# Side-chain changes in a minibinder against a VRR-NUC domain-containing protein

The binder covered a largely hydrophobic surface of its target, a VRR-NUC domain-containing protein. Strands formed the floor of this site, bordered by a loop with exposed backbone groups and by a helix carrying both polar and nonpolar side chains. All structures here were computed, and every binding outcome is a prediction from a modeled interface, not a measurement.

Target sequence: MVHKDSEKLVEMTLVNEIKKAKGLCIKLVCLHMIGLPDRLCLMPGSKIAFVELKTTGEKPRRIQEYMHEKIRNLGFDVFVIDTIEEVKTLVNNMRC

Starting binder, 87 residues: DQPILDDAKELLRDIFEGMEKIKDPEEQMNGLIQFSILVGAAIRKLPGKLPELLSFLQRLAREAKDPRVKRVVEENIKAVQAAMAKQ

Folding the sequences together gives this model.
């Protein structure tokens, strides 16, 4: 009965919603970087957030949690998002 | 502040080493954007540690083999130097 969105659907929704909001949703890929969030979202008004995308109910691995904390300590938001509804909430909140 | 700087240096080195090995220009550019954003955050978060950050970036610039990576590191050196001049 629990609503479940796949990671791919959640990611595609984020890309589309950021684009509608006139932002950039940058895919983060690095051969030797373990635990980086999946996306860096840049929004008008100098809004920046890192986003880790999961299938509904899935949680970050320990290495991801470790890397997220380092990024947060530098002053960035790192969100873990596992539903389409959370994506829309995030993008709406970033519009300020 | 030292633990936060040490974490930032670890992140920046990990990204640097990855960018030195990535062949696809778009993937490399995305990582270098991340690198520069993190340096900017370190400048703002750790104003009392800028000399150590500068020394670290200067070391990365000497290690860089990929011209694109080297240029981005050098641009970030200039950003740290500019921030230091305003203190």
């Amino acid at each position: 009965m629990v609503h479940k969105d796949s990671e791919k659907l959640v990611e595609m929704t984020l890309v589309n919603e950021i684009k509608k909001a006139k932002g950039l949703c940058i895919k983060l890929v690095c051969l030797h970087m373990i635990g980086l969030p999946d996306r860096l979202c840049l929004m008008p008004g100098s809004k920046i957030a890192f986003v880790e995308l999961k299938t509904t109910g899935e949680k970050p691995r320990r290495i991801q949690e470790y890397m997220h904390e380092k990024i947060r300590n530098l002053g960035f938001d790192v969100f873990v998002i596992d539903t389409i509804e959370e994506v829309k909430t995030l993008v709406n909140n970033m519009r300020c | 502040d030292q633990p936060i700087l040490d974490d930032a240096k670890e992140l920046l080195r990990d990204i640097f080493e990855g960018m030195e090995k990535i062949k696809d220009p778009e993937e490399q550019m995305n990582g270098l954007i991340q690198f520069s954003i993190l340096v900017g955050a370190a400048i703002r978060k750790l104003p009392g540690k800028l000399p150590e950050l500068l020394s670290f970036l200067q070391r990365l610039a000497r290690e860089a083999k990929d011209p694109r990576v080297k240029r981005v590191v050098e641009e970030n050196i200039k950003a740290v130097q500019a921030a230091m001049a305003k203190q």

In the starting model, the binder's first helix reached from Lys70, Asn73 and Leu74 on the target helix to Leu31 and Met33 on the target loop. Its second helix lay across the target's strand residues Ile26 and Leu42 and the nearby Phe76. This design served as the first running best.

## 1. Ala8 to Val, Glu10 to Trp, Asn30 to Glu

Ala8 to Val, Glu10 to Trp and Asn30 to Glu, placed together in the starting design, shifted predicted binding sharply for the worse. Ala8 had rested against target Leu74, Glu10 had formed a salt bridge with target Lys70, and Asn30 had hydrogen-bonded to the backbone of target Lys27. The variant could not be placed reliably on the target, and no single change could be blamed.

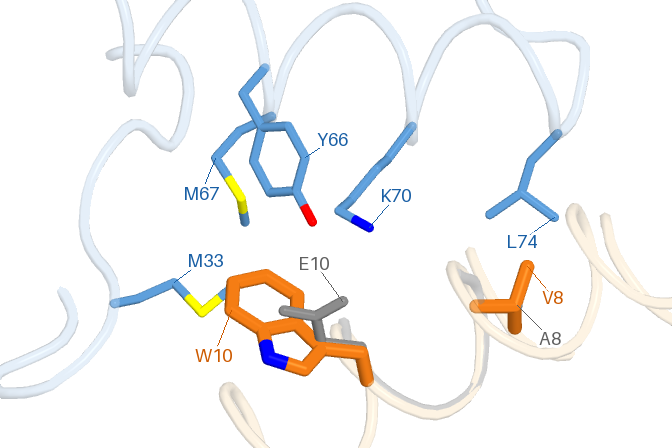
Glu10 to Trp and Ala8 to Val overlaid on the earlier pose, with old side chains gray, new ones orange, and target residues including Lys70 and Leu74 blue. Dashes in these pictures mark polar contacts in a single prediction; the text counts only contacts that most of the models share.

## 2. Ile37 to Met

Versus the running best, Ile37 to Met was predicted to bind far worse. Ile37, on the second helix, had sat against target Leu42 and Phe76, and its replacement left no dependable binding geometry. Methionine is also hydrophobic, so its extra length or flexibility was the likelier problem.

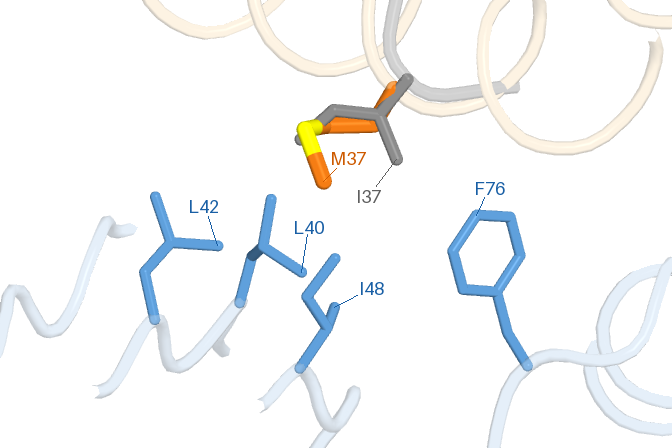
Ile37 to Met beside target Leu40, Leu42, Ile48 and Phe76.

## 3. Leu11 to Ile, Ile37 to Trp, Lys45 to Asn

Leu11 to Ile, Ile37 to Trp and Lys45 to Asn were together expected to weaken the complex greatly. Leu11 had contacted target Met33, while Lys45 had only grazed target Asn73 and Leu74. The new arrangement was uncertain. Crowding by tryptophan at binder position 37 would agree with the methionine result, but that change was not isolated.

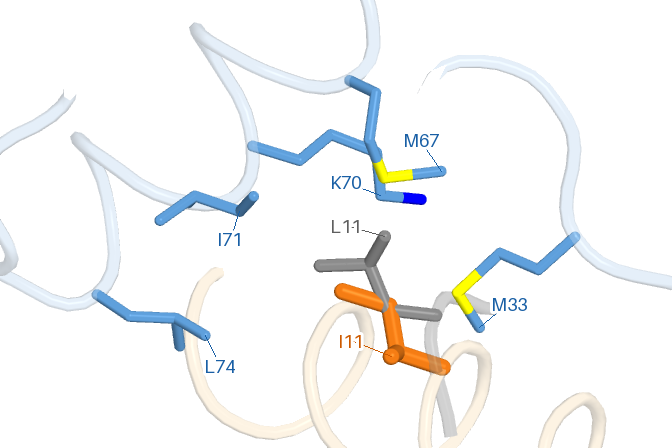
Leu11 to Ile among target Met33, Met67, Ile71 and Leu74.

## 4. Ile33 to Tyr

After Ile33 to Tyr, the computed affinity was far lower. The binder's Ile33 had lain against Ile26 on a target strand. The tyrosine variant had no trustworthy pose, perhaps because a large ring with a polar tip fitted poorly on this aliphatic floor.

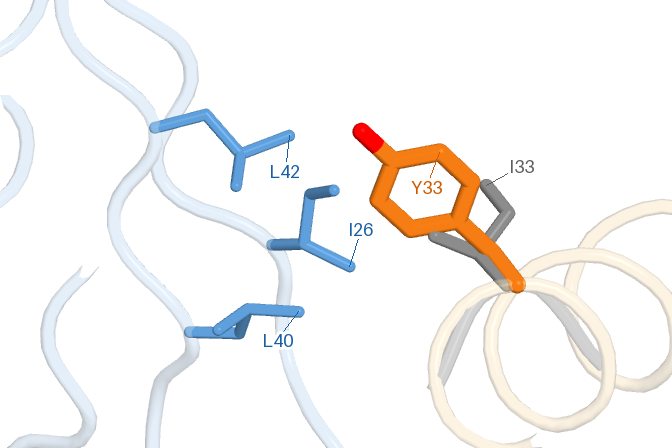
Ile33 to Tyr overlaid on the earlier pose, near target Ile26, Leu40 and Leu42.

## 5. Ile37 to Val

Ile37 to Val, placed in the running best, shifted predicted binding strongly for the better. Valine kept the contact with target Phe76 and met target Leu40 and Ile48 in place of Leu42. Binder Asp14 and Gln34 gained contacts with target Leu31 and Val29, respectively, although Glu10 lost its salt bridge. Removing one carbon probably let the second helix settle more closely onto the strands. Val37 was carried forward.

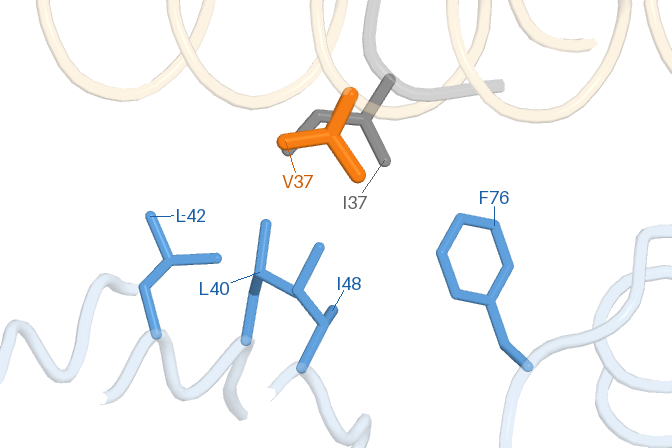
Ile37 to Val with target Leu40, Leu42, Ile48 and Phe76.

## 6. Asp14 to Glu

Compared with the running best, Asp14 to Glu bound worse in the model. Asp14, on the first helix, had nestled against the target loop and hydrogen-bonded to its backbone at Leu31 and His32. Glutamate only brushed target Ile34 and Met67, and the binder shifted, with its Glu10 reaching target Tyr66. Since the charge was unchanged, the loop appeared to need aspartate's shorter reach.

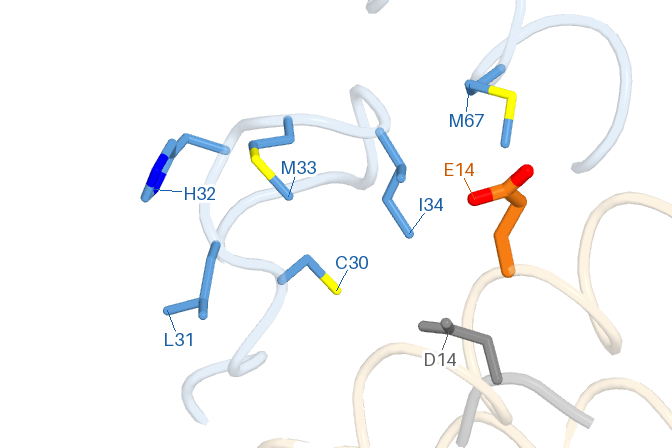
Asp14 to Glu beside target Cys30 through Ile34 and Met67.

## 7. Ala41 to Gly

Ala41 to Gly was expected to strengthen the complex. Alanine had pressed on target Phe76, whereas glycine scarcely met it. Elsewhere, binder Glu10 regained its salt bridge, Asp14 added a hydrogen bond to the backbone of target Met33, and Lys45 settled against target Asn73. Glycine usually costs helix stability, but here losing a methyl group may have allowed a closer fit. Gly41 joined Val37 in the running best.

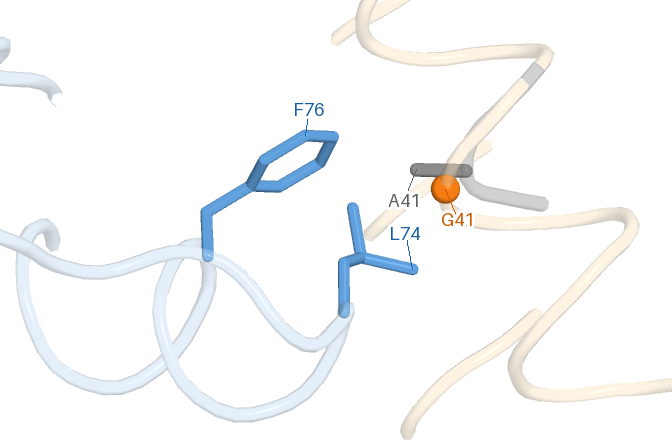
Ala41 to Gly opposite target Leu74 and Phe76.

## 8. Glu10 to Trp

After Glu10 to Trp, predicted affinity was about the same. Tryptophan kept the contact with target Met33 and replaced the salt bridge with packing against target Met67 and Lys70, while binder Asp14 lost its newest hydrogen bond. Added nonpolar contact seemingly balanced the polar losses, and the running best stayed as it was.

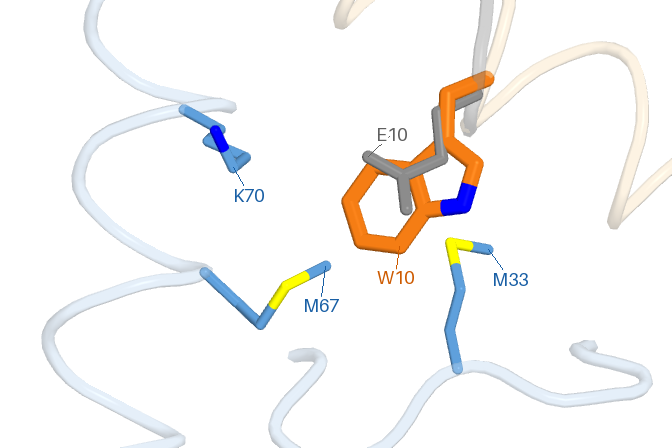
Glu10 to Trp with target Met33, Met67 and Lys70.

## 9. Glu10 to Gln, Ile33 to Val, Lys45 to Tyr

Introducing Glu10 to Gln, Ile33 to Val and Lys45 to Tyr made modeled binding much less favorable. The changes removed a charge facing target Lys70, shortened the side chain on target Ile26, and put a ring where lysine had met target Asn73 and Leu74. No reliable complex emerged, and their effects could not be separated.

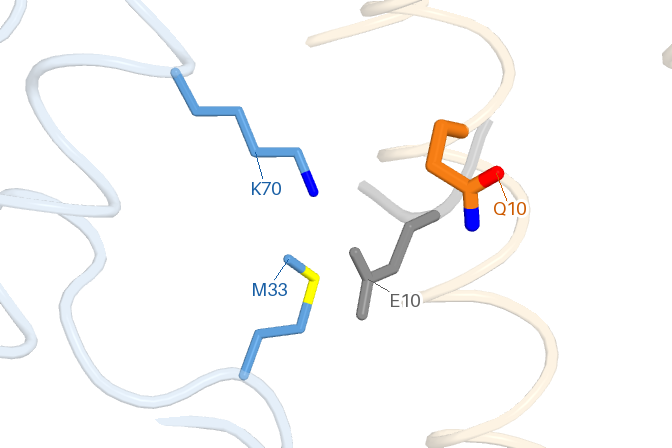
Glu10 to Gln near target Met33 and Lys70.

## 10. Leu11 to Met

Versus the running best, Leu11 to Met was predicted to bind about equally well. Both side chains leaned on target Met33, although binder Glu10 lost its own contact with that residue. The position seemed to accept either of these similarly sized hydrophobic residues, and the change was not adopted at this step.

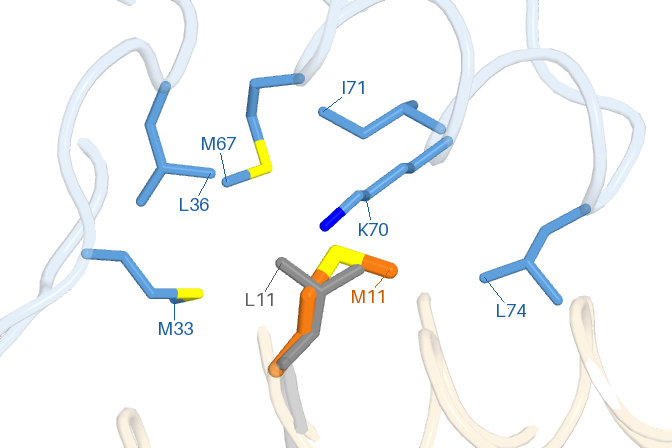
Leu11 to Met among target Met33, Leu36, Met67 and Ile71.

## 11. Glu17 to Lys, Asn30 to Ser, Lys45 to Met

Glu17 to Lys, Asn30 to Ser and Lys45 to Met were jointly expected to weaken the complex. Lys17 made no lasting contact, Ser30 largely withdrew from target Ile26, and Met45 met target Leu74 and Gly75. Binder Glu10 and Leu11 also left target Met33, and Asp14 lost its hydrogen bond to target Leu31. A looser hold on the loop was a plausible cause, though not traceable to one change.

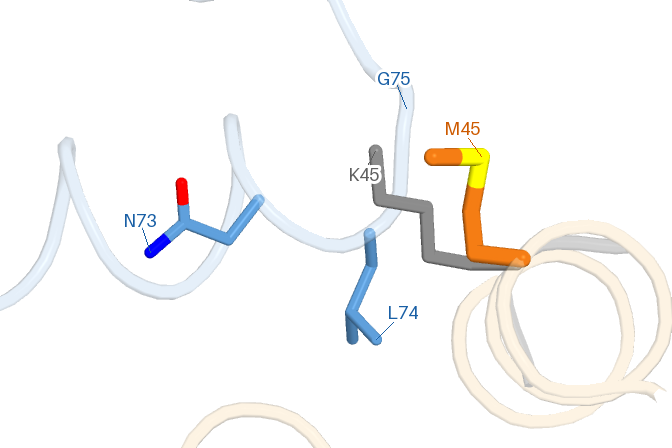
Lys45 to Met beside target Asn73, Leu74 and Gly75.

## 12. Ala42 to Val

After Ala42 to Val, computed affinity was essentially unchanged. Either residue only skimmed target Leu74, so the added bulk apparently found little to bury. Binder Lys45 lost its contact with target Asn73 at no evident cost, and Ala42 was retained.

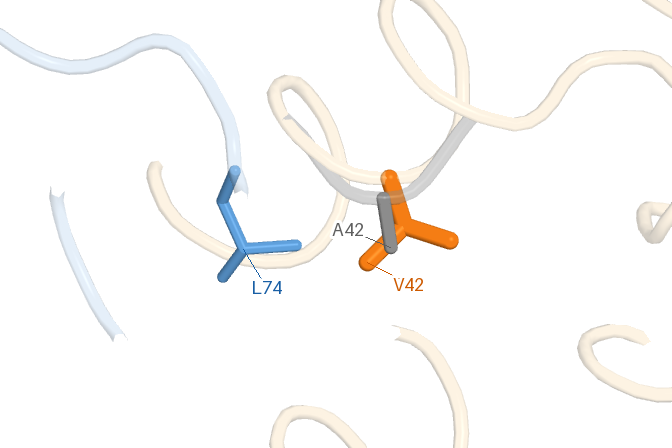
Ala42 to Val near target Leu74.

## 13. Ile4 to Ser

Ile4 to Ser, placed in the running best, shifted predicted binding unfavorably. Ile4 had rested on target Asn73, whereas the small, polar serine found no steady partner. Binder Lys45 also left that asparagine, and Gln34 lost its packing against target Val29. Isoleucine probably helped hold down this end of the first helix.

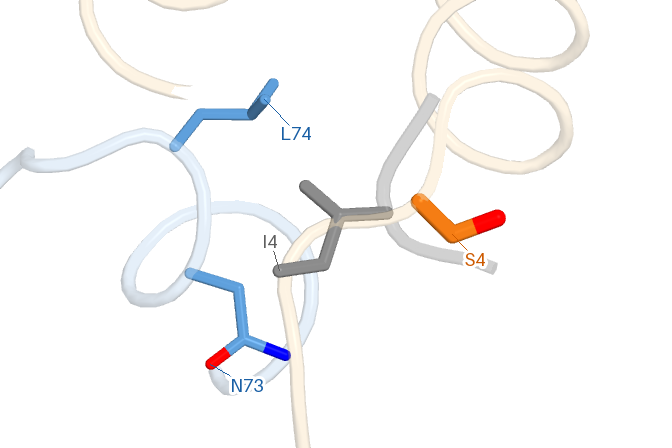
Ile4 to Ser beside target Asn73 and Leu74.

## 14. Glu10 to Trp, Leu11 to Met, Gly18 to Ala

Against the running best, the combination of Glu10 to Trp, Leu11 to Met and Gly18 to Ala was predicted to bind better. Gly18 had hardly reached target Leu31, but alanine's methyl group contacted both that residue and target Cys30. Trp10 exchanged the salt bridge for contact with target Met67, and binder Trp10, Met11 and Ile15 gathered around target Met33.

The first two changes had each been neutral alone, which pointed to Ala18, a residue that also favors a helix more than glycine does. It was not tried alone, however, so the gain may have needed the combination. All three were carried forward.

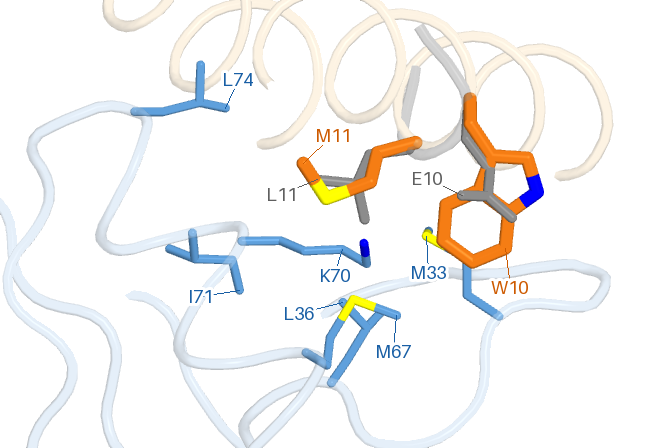
Leu11 to Met and Glu10 to Trp with target Met33, Leu36, Met67 and Lys70.

## 15. Ala18 to Leu

Ala18 to Leu was expected to weaken the complex. Leucine added a contact with target Val29, but binder Lys21 and Ile22 came away from target Leu31 and Val29. Binder Asp14 traded its bond to the backbone of target Met33 for one to target His32. The larger side chain probably propped its neighbors off the loop.

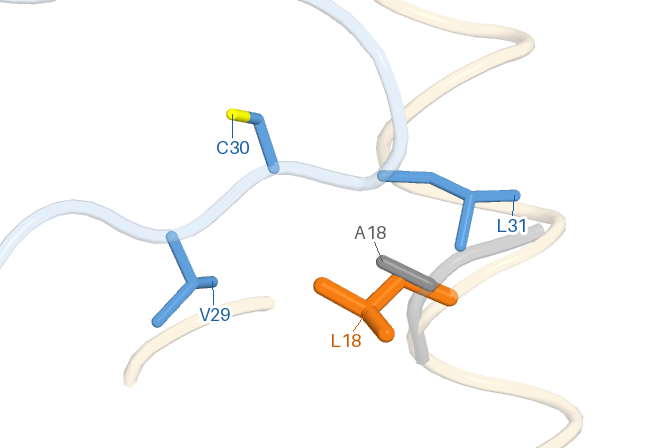
Ala18 to Leu against target Val29, Cys30 and Leu31.

## 16. Ile4 to Glu, Ala18 to Met, Lys45 to Leu

After Ile4 to Glu, Ala18 to Met and Lys45 to Leu, modeled affinity was far lower. Ile4 and Lys45 had both touched target Asn73, and Ala18 had fitted against the target loop. Excess bulk at binder position 18 would match the leucine result, but with three changes and no credible pose, the cause stayed open.

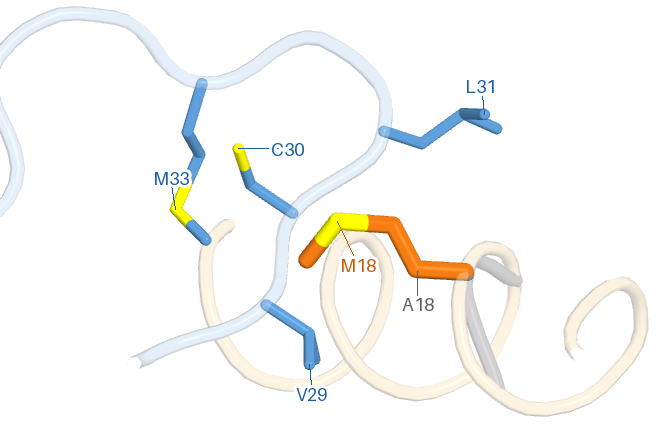
Ala18 to Met overlaid on the earlier pose, near target Val29, Cys30, Leu31 and Met33.

## 17. Asp14 to Gly

Putting Asp14 to Gly into the running best made predicted binding less favorable. Aspartate had hydrogen-bonded to the backbone of target Leu31, His32 and Met33, while glycine, lacking a side chain, just grazed target Cys30. Binder Ala18 and Lys21 also lost target Leu31. New contacts from binder Met11 to target Met67 and from Val37 to target Phe50 apparently did not compensate.

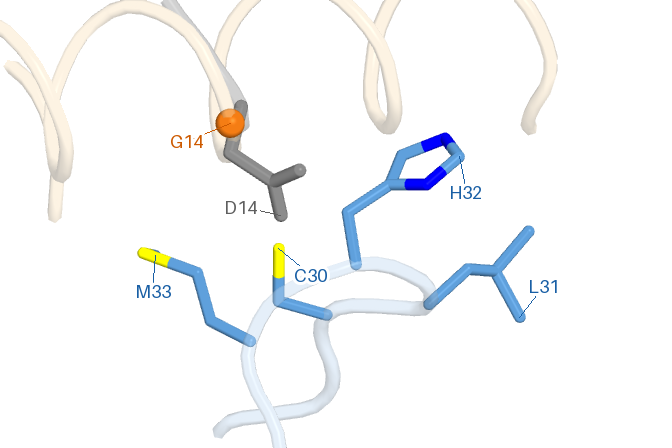
Asp14 to Gly beside target Cys30, Leu31, His32 and Met33.

## 18. Ile4 to Met, Asp14 to Thr, Asn30 to Gly

Versus the running best, the variant with Ile4 to Met, Asp14 to Thr and Asn30 to Gly was computed to bind far worse. Met4 reached target Asn73 and Leu74, but Gly30 nearly lost target Ile26, and Thr14 touched target Ile34 without aspartate's hydrogen bonds. Binder Trp10, Met11 and Ile15 all left target Met33. This disruption at the loop echoed the other Asp14 replacements, although the accompanying changes may have contributed.

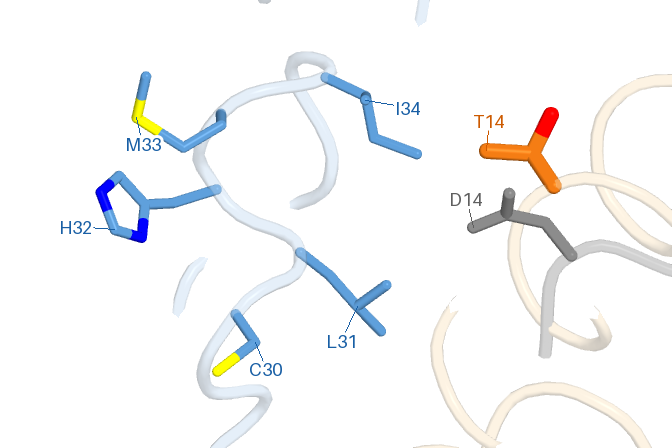
Asp14 to Thr beside target Cys30 through Ile34.

## The best design and what the target favored

The best design was variant 14, predicted to bind far better than the start. It carried Glu10 to Trp, Leu11 to Met, Gly18 to Ala, Ile37 to Val and Ala41 to Gly.

Final sequence: DQPILDDAKWMLRDIFEAMEKIKDPEEQMNGLIQFSVLVGGAIRKLPGKLPELLSFLQRLAREAKDPRVKRVVEENIKAVQAAMAKQ

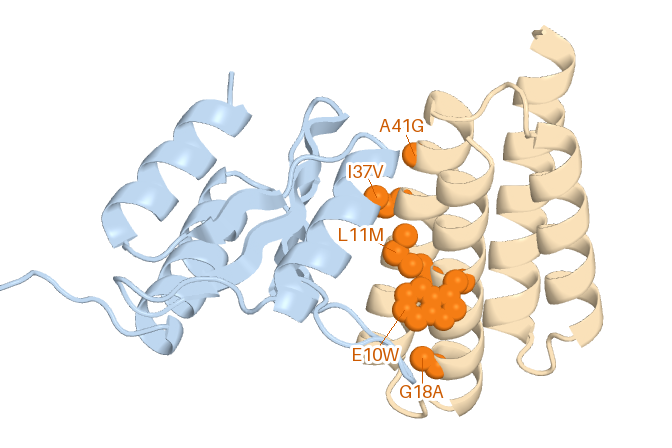
The whole final complex, with the target pale blue, the binder pale orange and the side chains that differ from the start as orange spheres.

On the binder's first helix, the predictions favored aspartate at position 14, bonded to the target backbone from Leu31 to Met33. Around it, they favored alanine at 18 in combination with hydrophobic residues at 10, 11 and 15 covering target Met33. Position 10 accepted glutamate or tryptophan, and position 11 leucine or methionine. Against the target helix, the best model kept binder Ile4 on target Asn73 and binder Asp7 paired with target Lys70.

On the second helix, the predictions favored a compact, nonpolar face: isoleucine at 33 over target Ile26, valine at 37 against target Leu40, Ile48 and Phe76, and glycine at 41. Binder Asn30 and Lys45 were changed only in combinations, all of which fared worse, so keeping them is a cautious default. The predictions argued against larger side chains at 18, 33 and 37, a small polar residue at 4, and every tested replacement of Asp14.